Mutating a minibinder against a Marivirga nucleotidyltransferase domain-containing protein

The binder covers a helical face of this Marivirga protein, where methionine and leucine side chains lie beside a pair of arginines, with acidic residues nearby. All structures here are computed, so every effect on binding is a prediction and not a measurement.

Target sequence: MDRENRNNKGTDIQNALNIAKKYRDVVSDLPHFNELWLFGSFVRGDFHKDSDLDIAVIFDNYQSKMDIQLELMRLRRNIDSRIEPHPFRKVEFNSYNPLIDEIKKYGKVIS

Starting binder, 79 residues: DEVEEAIAEKERNAGGGPAGDARRAAFITLRAIHRLTKKLESMPHSQADFKMKKALTKILESLMDLYYDLMDRAEELAQ

The two are predicted to dock like this:
């Protein structure tokens, strides 16, 4: 039981990382893409098959948050509907707020 | 509002028939997306507002999925 549960959680985590890598590969083609982070329940260790995959997508800049959010949602449709994209401008990501602090302290950059 | 005008132009150019009807529904959804995005941007930072912002963000994402479903339907109907 304990070994099987650890293997299932490791598989879920590896699947989340694989999904995040696929998403980074398509998102990296967007103008001014900088970096991508996986955070939220994944990094807290309470991730399961029904959990959102919280993904921060940092751009050097963009003109319209609505347009970038729409594009990020379009791109997830061909990968995994659990992806919850959070766009940030780099200047915003360098500011202090609780969400950004969580991402930087506990999140994982996807290379 | 430039975004509102851009959406209105898309509505005027949606065309006729069932495909046009689907495009108009998509652009109505897009207007809701725009207005909800503006509301989310205007909300102050607080613990109570944080919970509300999270809930509204989930609604926003559902509207965005609906928008793409309607645009896909319009393309299907145009064939």
């Amino acid at each position: 039981m304990d070994r099987e549960n650890r293997n299932n959680k490791g598989t879920d985590i590896q699947n989340a990382l694989n999904i995040a890598k696929k998403y980074r590969d398509v998102v990296s083609d967007l103008p001014h893409f900088n970096e991508l982070w996986l955070f939220g329940s994944f990094v807290r260790g309470d991730f399961h098959k029904d959990s959102d995959l919280d993904i921060a997508v940092i751009f050097d800049n963009y003109q319209s948050k609505m347009d970038i959010q729409l594009e990020l949602m379009r791109l997830r449709r061909n990968i995994d509907s659990r992806i919850e994209p959070h766009p940030f401008r780099k200047v915003e990501f360098n500011s202090y707020n609780p969400l950004i602090d969580e991402i930087k302290k506990y999140g994982k950059v996807i290379s | 509002d430039e975004v509102e005008e851009a959406i209105a132009e898309k509505e005027r150019n949606a065309g006729g028939g069932p495909a046009g009807d689907a495009r108009r529904a998509a652009f109505i959804t897009l207007r809701a997306i725009h207005r909800l995005t503006k509301k989310l941007e205007s909300m102050p930072h607080s613990q109570a507002d944080f919970k509300m912002k999270k809930a509204l963000t989930k609604i926003l994402e559902s509207l965005m999925d609906l928008y793409y479903d309607l645009m896909d339907r319009a393309e299907e109907l145009a064939q």

Each round mutates the binder and compares the result with the working design, the best one so far.

Round 1. Problem: Binder Leu30, His34 and Thr37, on helix 2, all rest against target Met66. With tyrosine, glycine and serine in their respective places, would predicted binding get stronger? Solution: No, it would weaken. Tyr30 also reaches target Leu70 and Ser37 keeps its contact, but Gly34 hardly meets Met66. Glycine may strip cover from the methionine and loosen the helix, though its effect is not isolated.

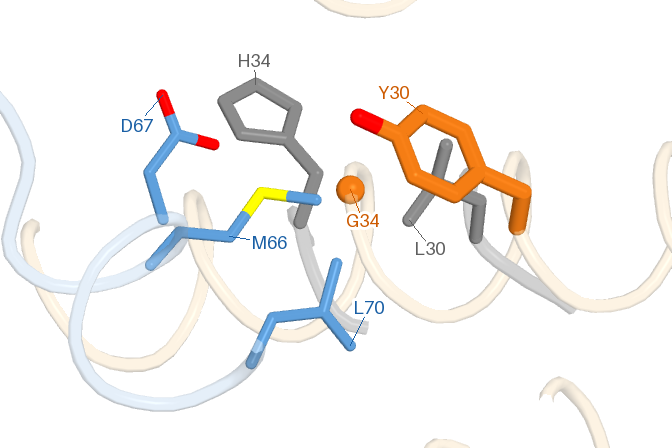
Tyrosine in place of Leu30 and glycine in place of His34 near target Met66 and Leu70, with old side chains gray, new ones orange and target residues blue. These views use one predicted model apiece and draw its polar contacts as dashes; the text follows the consensus of the predictions, so the two can differ.

Round 2. Problem: Binder Glu61, on helix 3, lies against target Met73 and the similarly charged Glu84. What does aspartate in its place do to the modeled strength of the complex? Solution: It weakens it. Asp61 keeps the Met73 contact, while binder Lys58 loses its salt bridge to target Glu84 and binder Thr37 leaves target Met66. The shorter acid probably packs less well without relieving the repulsion.

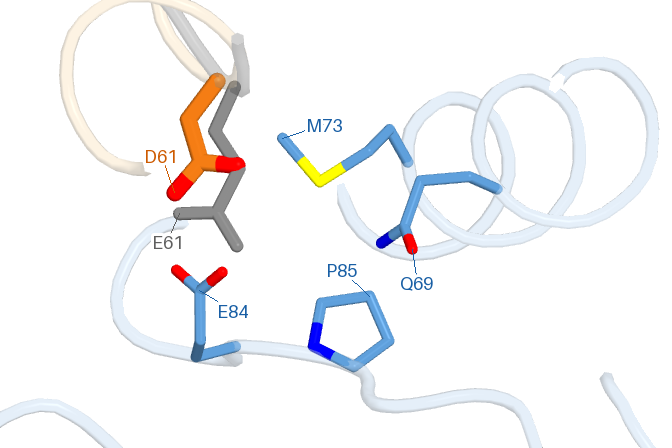
Aspartate in place of Glu61, near target Met73 and Glu84.

Round 3. Problem: Binder Ile33 touches target Met66, binder Met64 sits against target Gln69, Leu70 and Met73, and binder Tyr67 grazes Leu70. What do valine in place of Ile33, glutamate in place of Met64 and arginine in place of Tyr67 do to predicted affinity? Solution: They reduce it sharply, and the binder can no longer be placed reliably. Burying a charge at 64 among greasy side chains is a plausible cause, but any of the mutations could contribute.

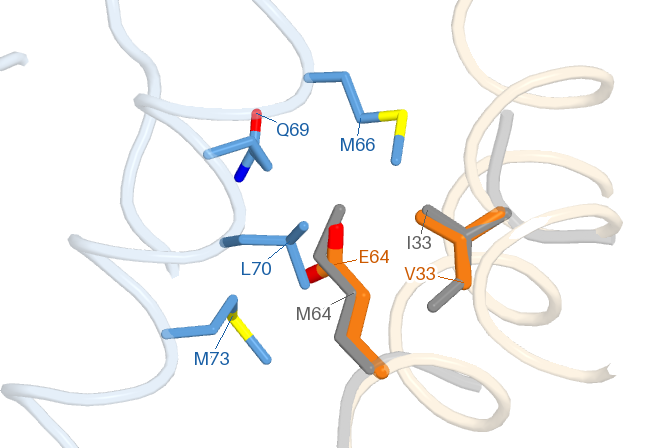
Glutamate in place of Met64 and valine in place of Ile33, overlaid on the working design's pose near target Met66, Leu70 and Met73.

Round 4. Problem: Binder loop residue His45 and helix 3 residue Phe50 have no lasting target contact. Binder Tyr68 lies against target Leu70, Arg74 and Arg77 and hydrogen-bonds to the Leu70 backbone. With asparagine at 45, leucine at 50 and phenylalanine at 68, is the binder predicted to hold on as well as before? Solution: Yes, and even better, so this becomes the working design. Asn45 meets target Asn97, Leu50 meets target Leu99, and Phe68 gives up the hydrogen bond but adds target Met73. Binder Glu41 reaches target Lys65, while binder Asp65 loses its bridge to Arg77. Broader packing probably explains the gain, which belongs to the mutations jointly.

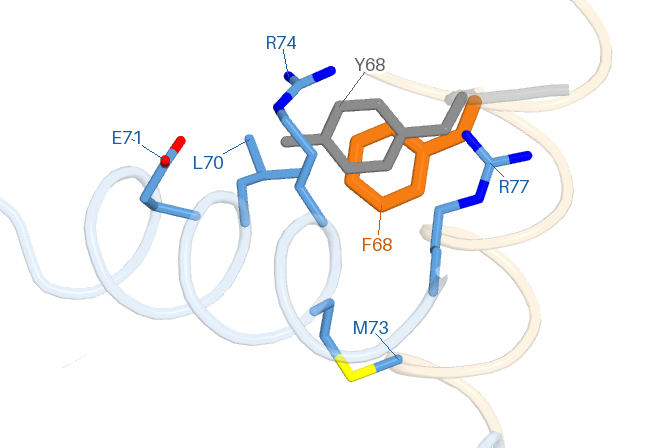
Phenylalanine in place of Tyr68, among target Leu70, Met73, Arg74 and Arg77.

Round 5. Problem: Binder Glu41, on helix 2, leans on target Lys65. With aspartate in its place, would predicted binding get stronger? Solution: No, it would stay about the same, and Glu41 remains. Asp41 forms a salt bridge with the lysine, but competition from water may leave such a pair worth little.

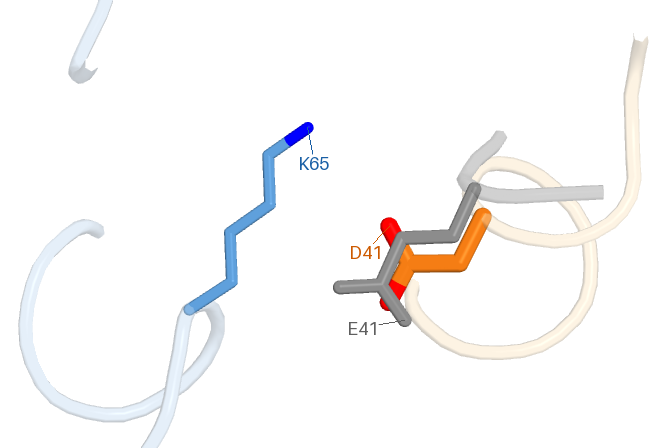
Aspartate in place of Glu41, beside target Lys65.

Round 6. Problem: On binder helix 3, Gln47 touches target Pro98, Lys58 bridges target Asp52 and Glu84, and Phe68 contacts target Leu70, Met73, Arg74 and Arg77. What do valine, tyrosine and leucine in their respective places do to the modeled strength of the complex? Solution: They weaken it greatly. Val47 and Tyr58 find no stable partner, and Leu68 misses target Leu70. Losses at three separate spots probably add up.

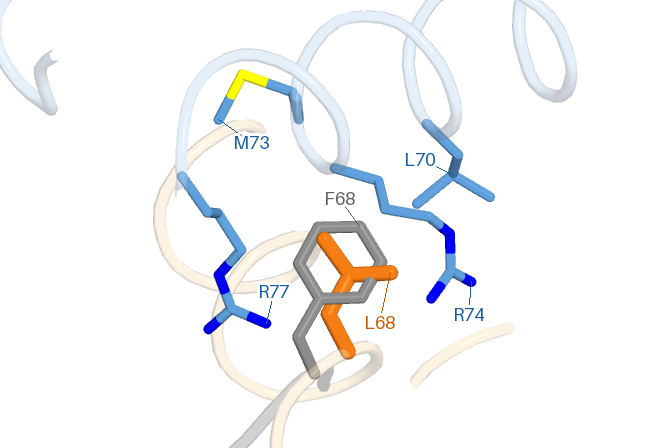
Leucine in place of Phe68, near target Leu70, Met73, Arg74 and Arg77.

Round 7. Problem: Binder Asp65, on helix 3, forms a salt bridge with target Arg76. What does alanine in its place do to predicted affinity? Solution: It leaves it about the same, and Asp65 stays. Ala65 only brushes target Met73 and Arg76, while binder Glu61 gains a hydrogen bond to target Gln69. The bridge seems dispensable, or its loss is offset.

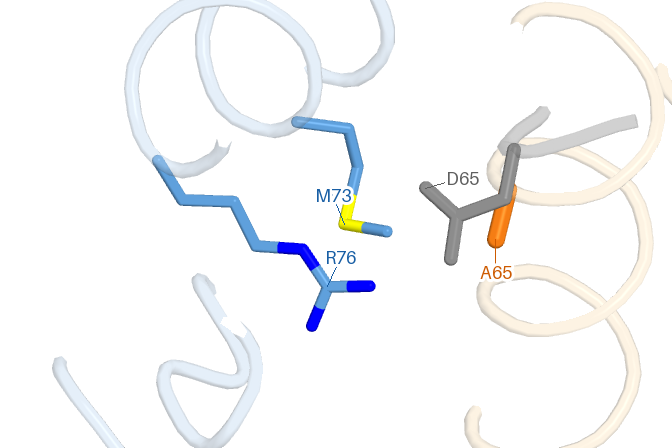
Alanine in place of Asp65, near target Met73 and Arg76.

Round 8. Problem: Binder Glu61 still lies against target Met73 and Glu84. With phenylalanine in its place, is the binder predicted to hold on as well as before? Solution: Yes, and even better, so Phe61 joins the working design. The ring keeps both contacts and adds target Pro85 and His86, and binder Asp65 regains its bridge to target Arg77. Removing a negative charge beside Glu84 is a likely reason for the gain.

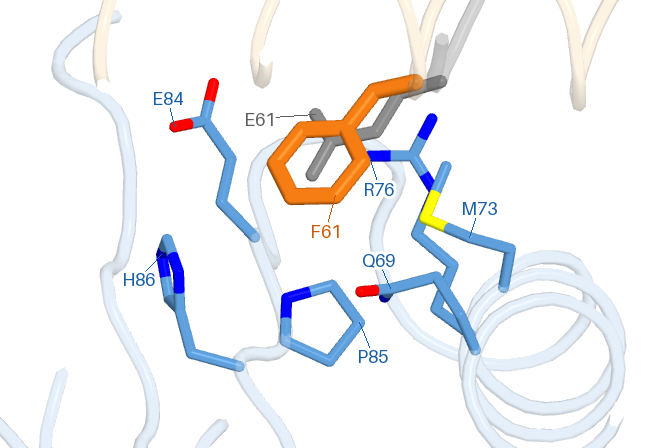
Phenylalanine in place of Glu61, near target Met73, Glu84, Pro85 and His86.

Round 9. Problem: Binder Leu30 and His34 touch target Met66, and binder Lys54 now pairs with target Glu102. With phenylalanine at 30, glycine at 34 and threonine at 54, would predicted binding get stronger? Solution: No, it would weaken. Phe30 adds target Leu70, but Gly34 scarcely reaches Met66 and Thr54 loses the salt bridge. As in round 1, glycine is a suspect, though so is the larger ring at 30.

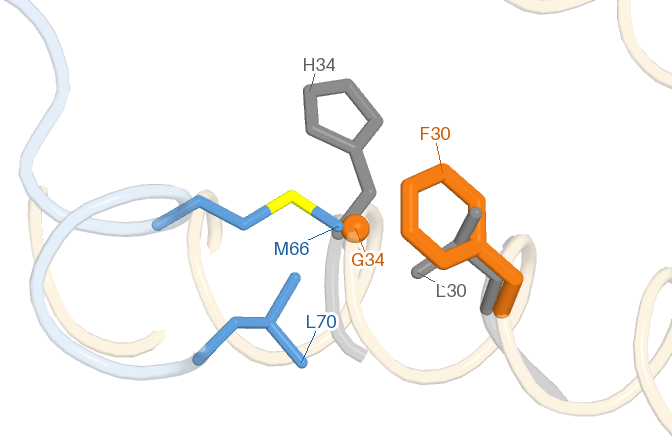
Phenylalanine in place of Leu30 and glycine in place of His34, near target Met66 and Leu70.

Round 10. Problem: Binder Phe61 spans target Met73, Glu84, Pro85 and His86. What does tryptophan in its place do to the modeled strength of the complex? Solution: Nothing notable, so Phe61 stays. Trp61 keeps all those contacts except Pro85. It too is uncharged, and its extra bulk apparently adds nothing.

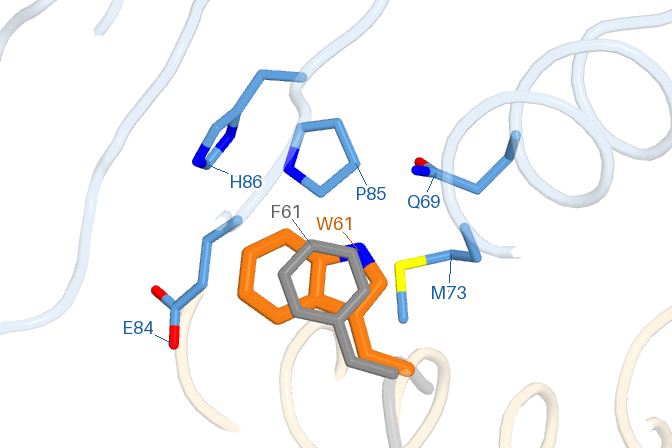
Tryptophan in place of Phe61, near target Met73, Glu84 and His86.

Round 11. Problem: Binder Lys58 bridges target Asp52 and Glu84. What does histidine in its place do to predicted affinity? Solution: It leaves it about level, and Lys58 is kept. His58 hydrogen-bonds to Glu84, while binder Lys54 loses its bridge to target Glu102. A hydrogen bond may be enough to satisfy this acidic spot.

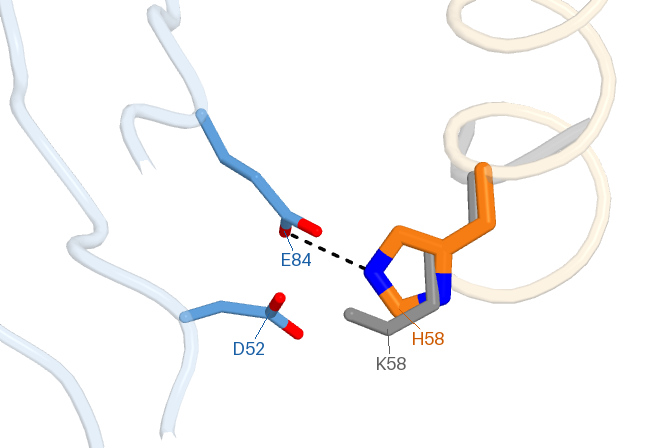
Histidine in place of Lys58, near target Asp52 and Glu84.

Round 12. Problem: Binder Ile33 touches target Met66, binder Lys58 pairs with target Asp52 and Glu84, and binder Asp65 with target Arg76 and Arg77. With phenylalanine at 33 and serine at both 58 and 65, is the binder predicted to hold on as well as before? Solution: No, it holds on far less well. Phe33 adds target Gln69 and Leu70, but neither serine keeps the salt bridges. Binder Thr37, Met64 and Asp69 lose target Met66, Leu70 and Arg77, respectively. The bulky ring may shift the helices just as the polar anchors disappear.

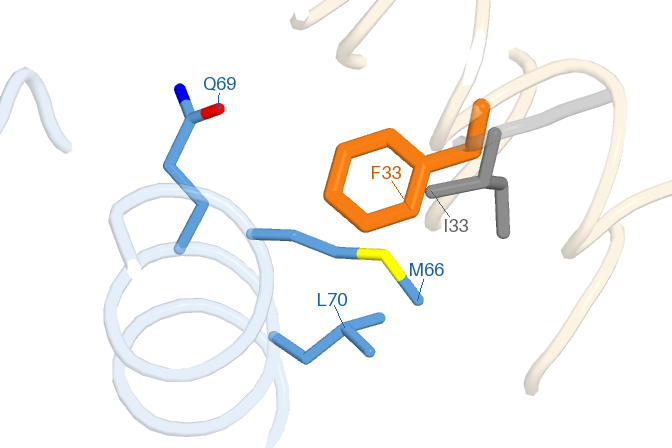
Phenylalanine in place of Ile33, near target Met66, Gln69 and Leu70.

Round 13. Problem: Binder Phe61 covers target Met73 and the strand from Glu84 to His86. With histidine in its place, would predicted binding get stronger? Solution: No, it would stay about the same, and Phe61 remains. His61 hydrogen-bonds to target Gln69, Glu84 and the Pro85 backbone, but loses His86. These bonds may only repay the cost of shedding water.

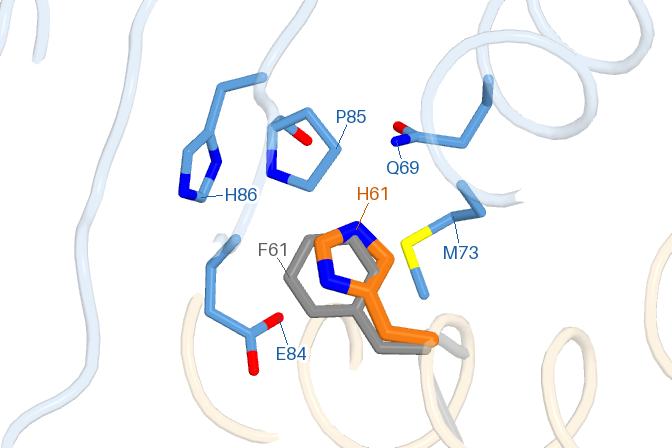
Histidine in place of Phe61, near target Gln69, Met73, Glu84 and Pro85.

Round 14. Problem: Binder Phe61 reaches from target Met73 across to His86. What does valine in its place do to the modeled strength of the complex? Solution: Nothing notable, and Phe61 is retained. Val61 touches only Met73, and binder Asp65 loses its bridge to target Arg77. Since valine does about as well as the rings, avoiding a negative charge probably matters more here than wide contact.

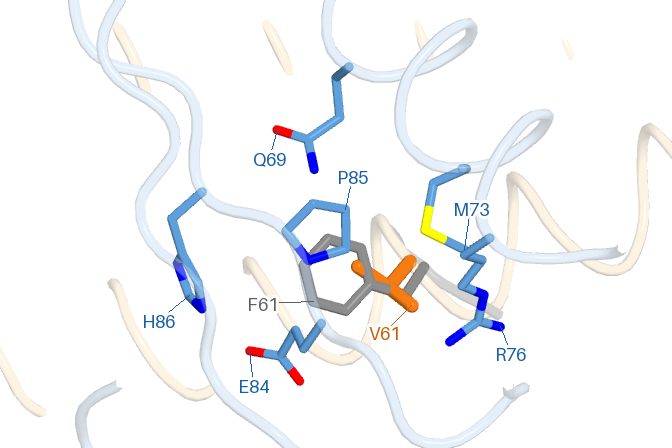
Valine in place of Phe61, near target Met73 and Glu84.

Round 15. Problem: Binder Glu41 leans on target Lys65, binder Leu50 rests on target Pro98 and Leu99, and binder Tyr67 grazes target Leu70. What do asparagine, glycine and arginine in their respective places do to predicted affinity? Solution: They reduce it greatly. Asn41 hardly meets Lys65, and Gly50 and Arg67 make no lasting contact. Binder Leu30, Asn45 and Lys54 also lose their partners. Removing the leucine may unseat this end of helix 3, although Arg67, also present in round 3, could share the blame.

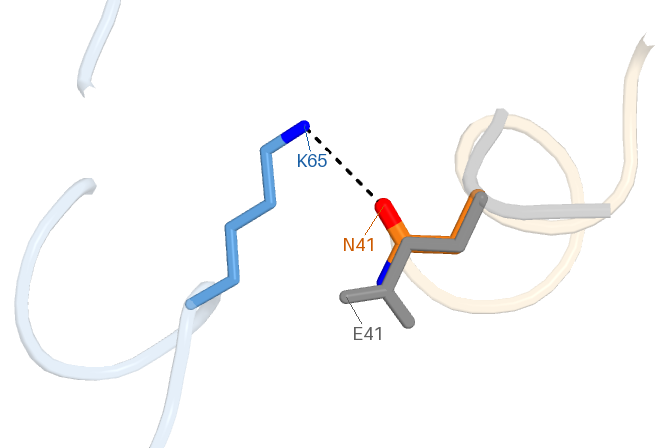
Asparagine in place of Glu41, beside target Lys65.

Round 16. Problem: Binder Tyr67, on helix 3, just skims target Leu70. With tryptophan in its place, is the binder predicted to hold on as well as before? Solution: Yes, about as well, and Tyr67 stays. Trp67 likewise only skims Leu70, and binder Lys54 loses its bridge to target Glu102. Either ring seems too peripheral to contribute much.

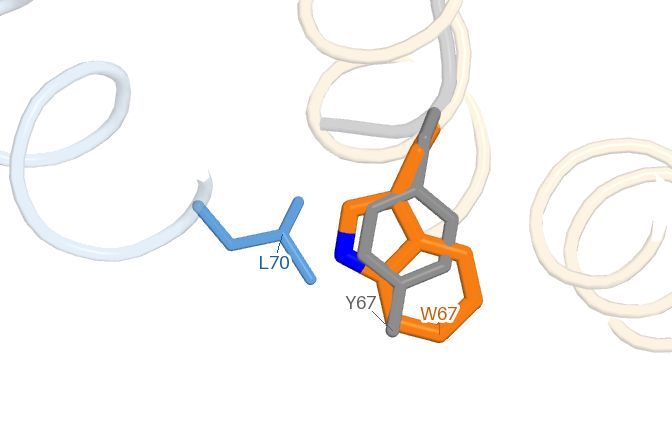
Tryptophan in place of Tyr67, near target Leu70.

The best design is the one from round 8, carrying Asn45, Leu50, Phe61 and Phe68. Its modeled interface is confident, and it is predicted to bind far better than the starting binder.

Final binder: DEVEEAIAEKERNAGGGPAGDARRAAFITLRAIHRLTKKLESMPNSQADLKMKKALTKILFSLMDLYFDLMDRAEELAQ

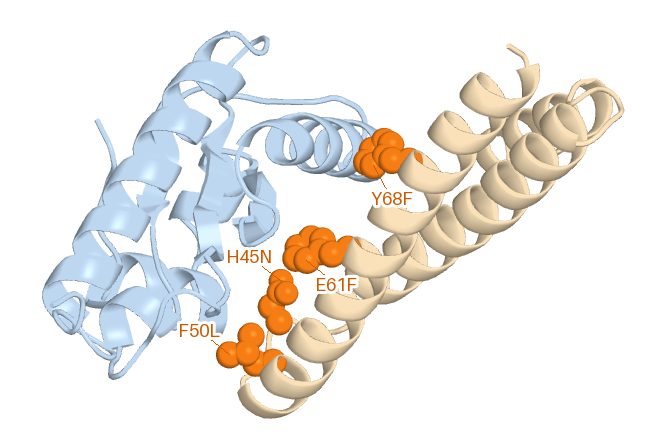
The whole final complex, with the target pale blue, the binder pale orange and side chains that differ from the start as orange spheres.

For this target, the predictions favor nonpolar cover over Met66, Leu70 and Met73, supplied by binder Leu30, Ile33, Met64 and Phe68, with His34 and Thr37 alongside. Binder position 61 does best without a negative charge beside target Glu84, and phenylalanine, tryptophan, histidine and valine serve about equally. Leucine at 50, against target Pro98 and Leu99, and asparagine at 45 extend the interface, though their benefit is seen only together with Phe68.

Around this core, the predictions favor lysine or histidine at binder 58, facing the target's acids. Binder Asp65, Asp69 and Asp72 complement the target's arginines, although individual salt bridges, such as those of Asp65 and Lys54, appear expendable. The clearest thing to avoid is an acid at 61. Glycine at 34 or 50, glutamate at 64, arginine at 67 and loss of the polar contact at 58 also accompany weaker predicted binding, but only in combination with other mutations.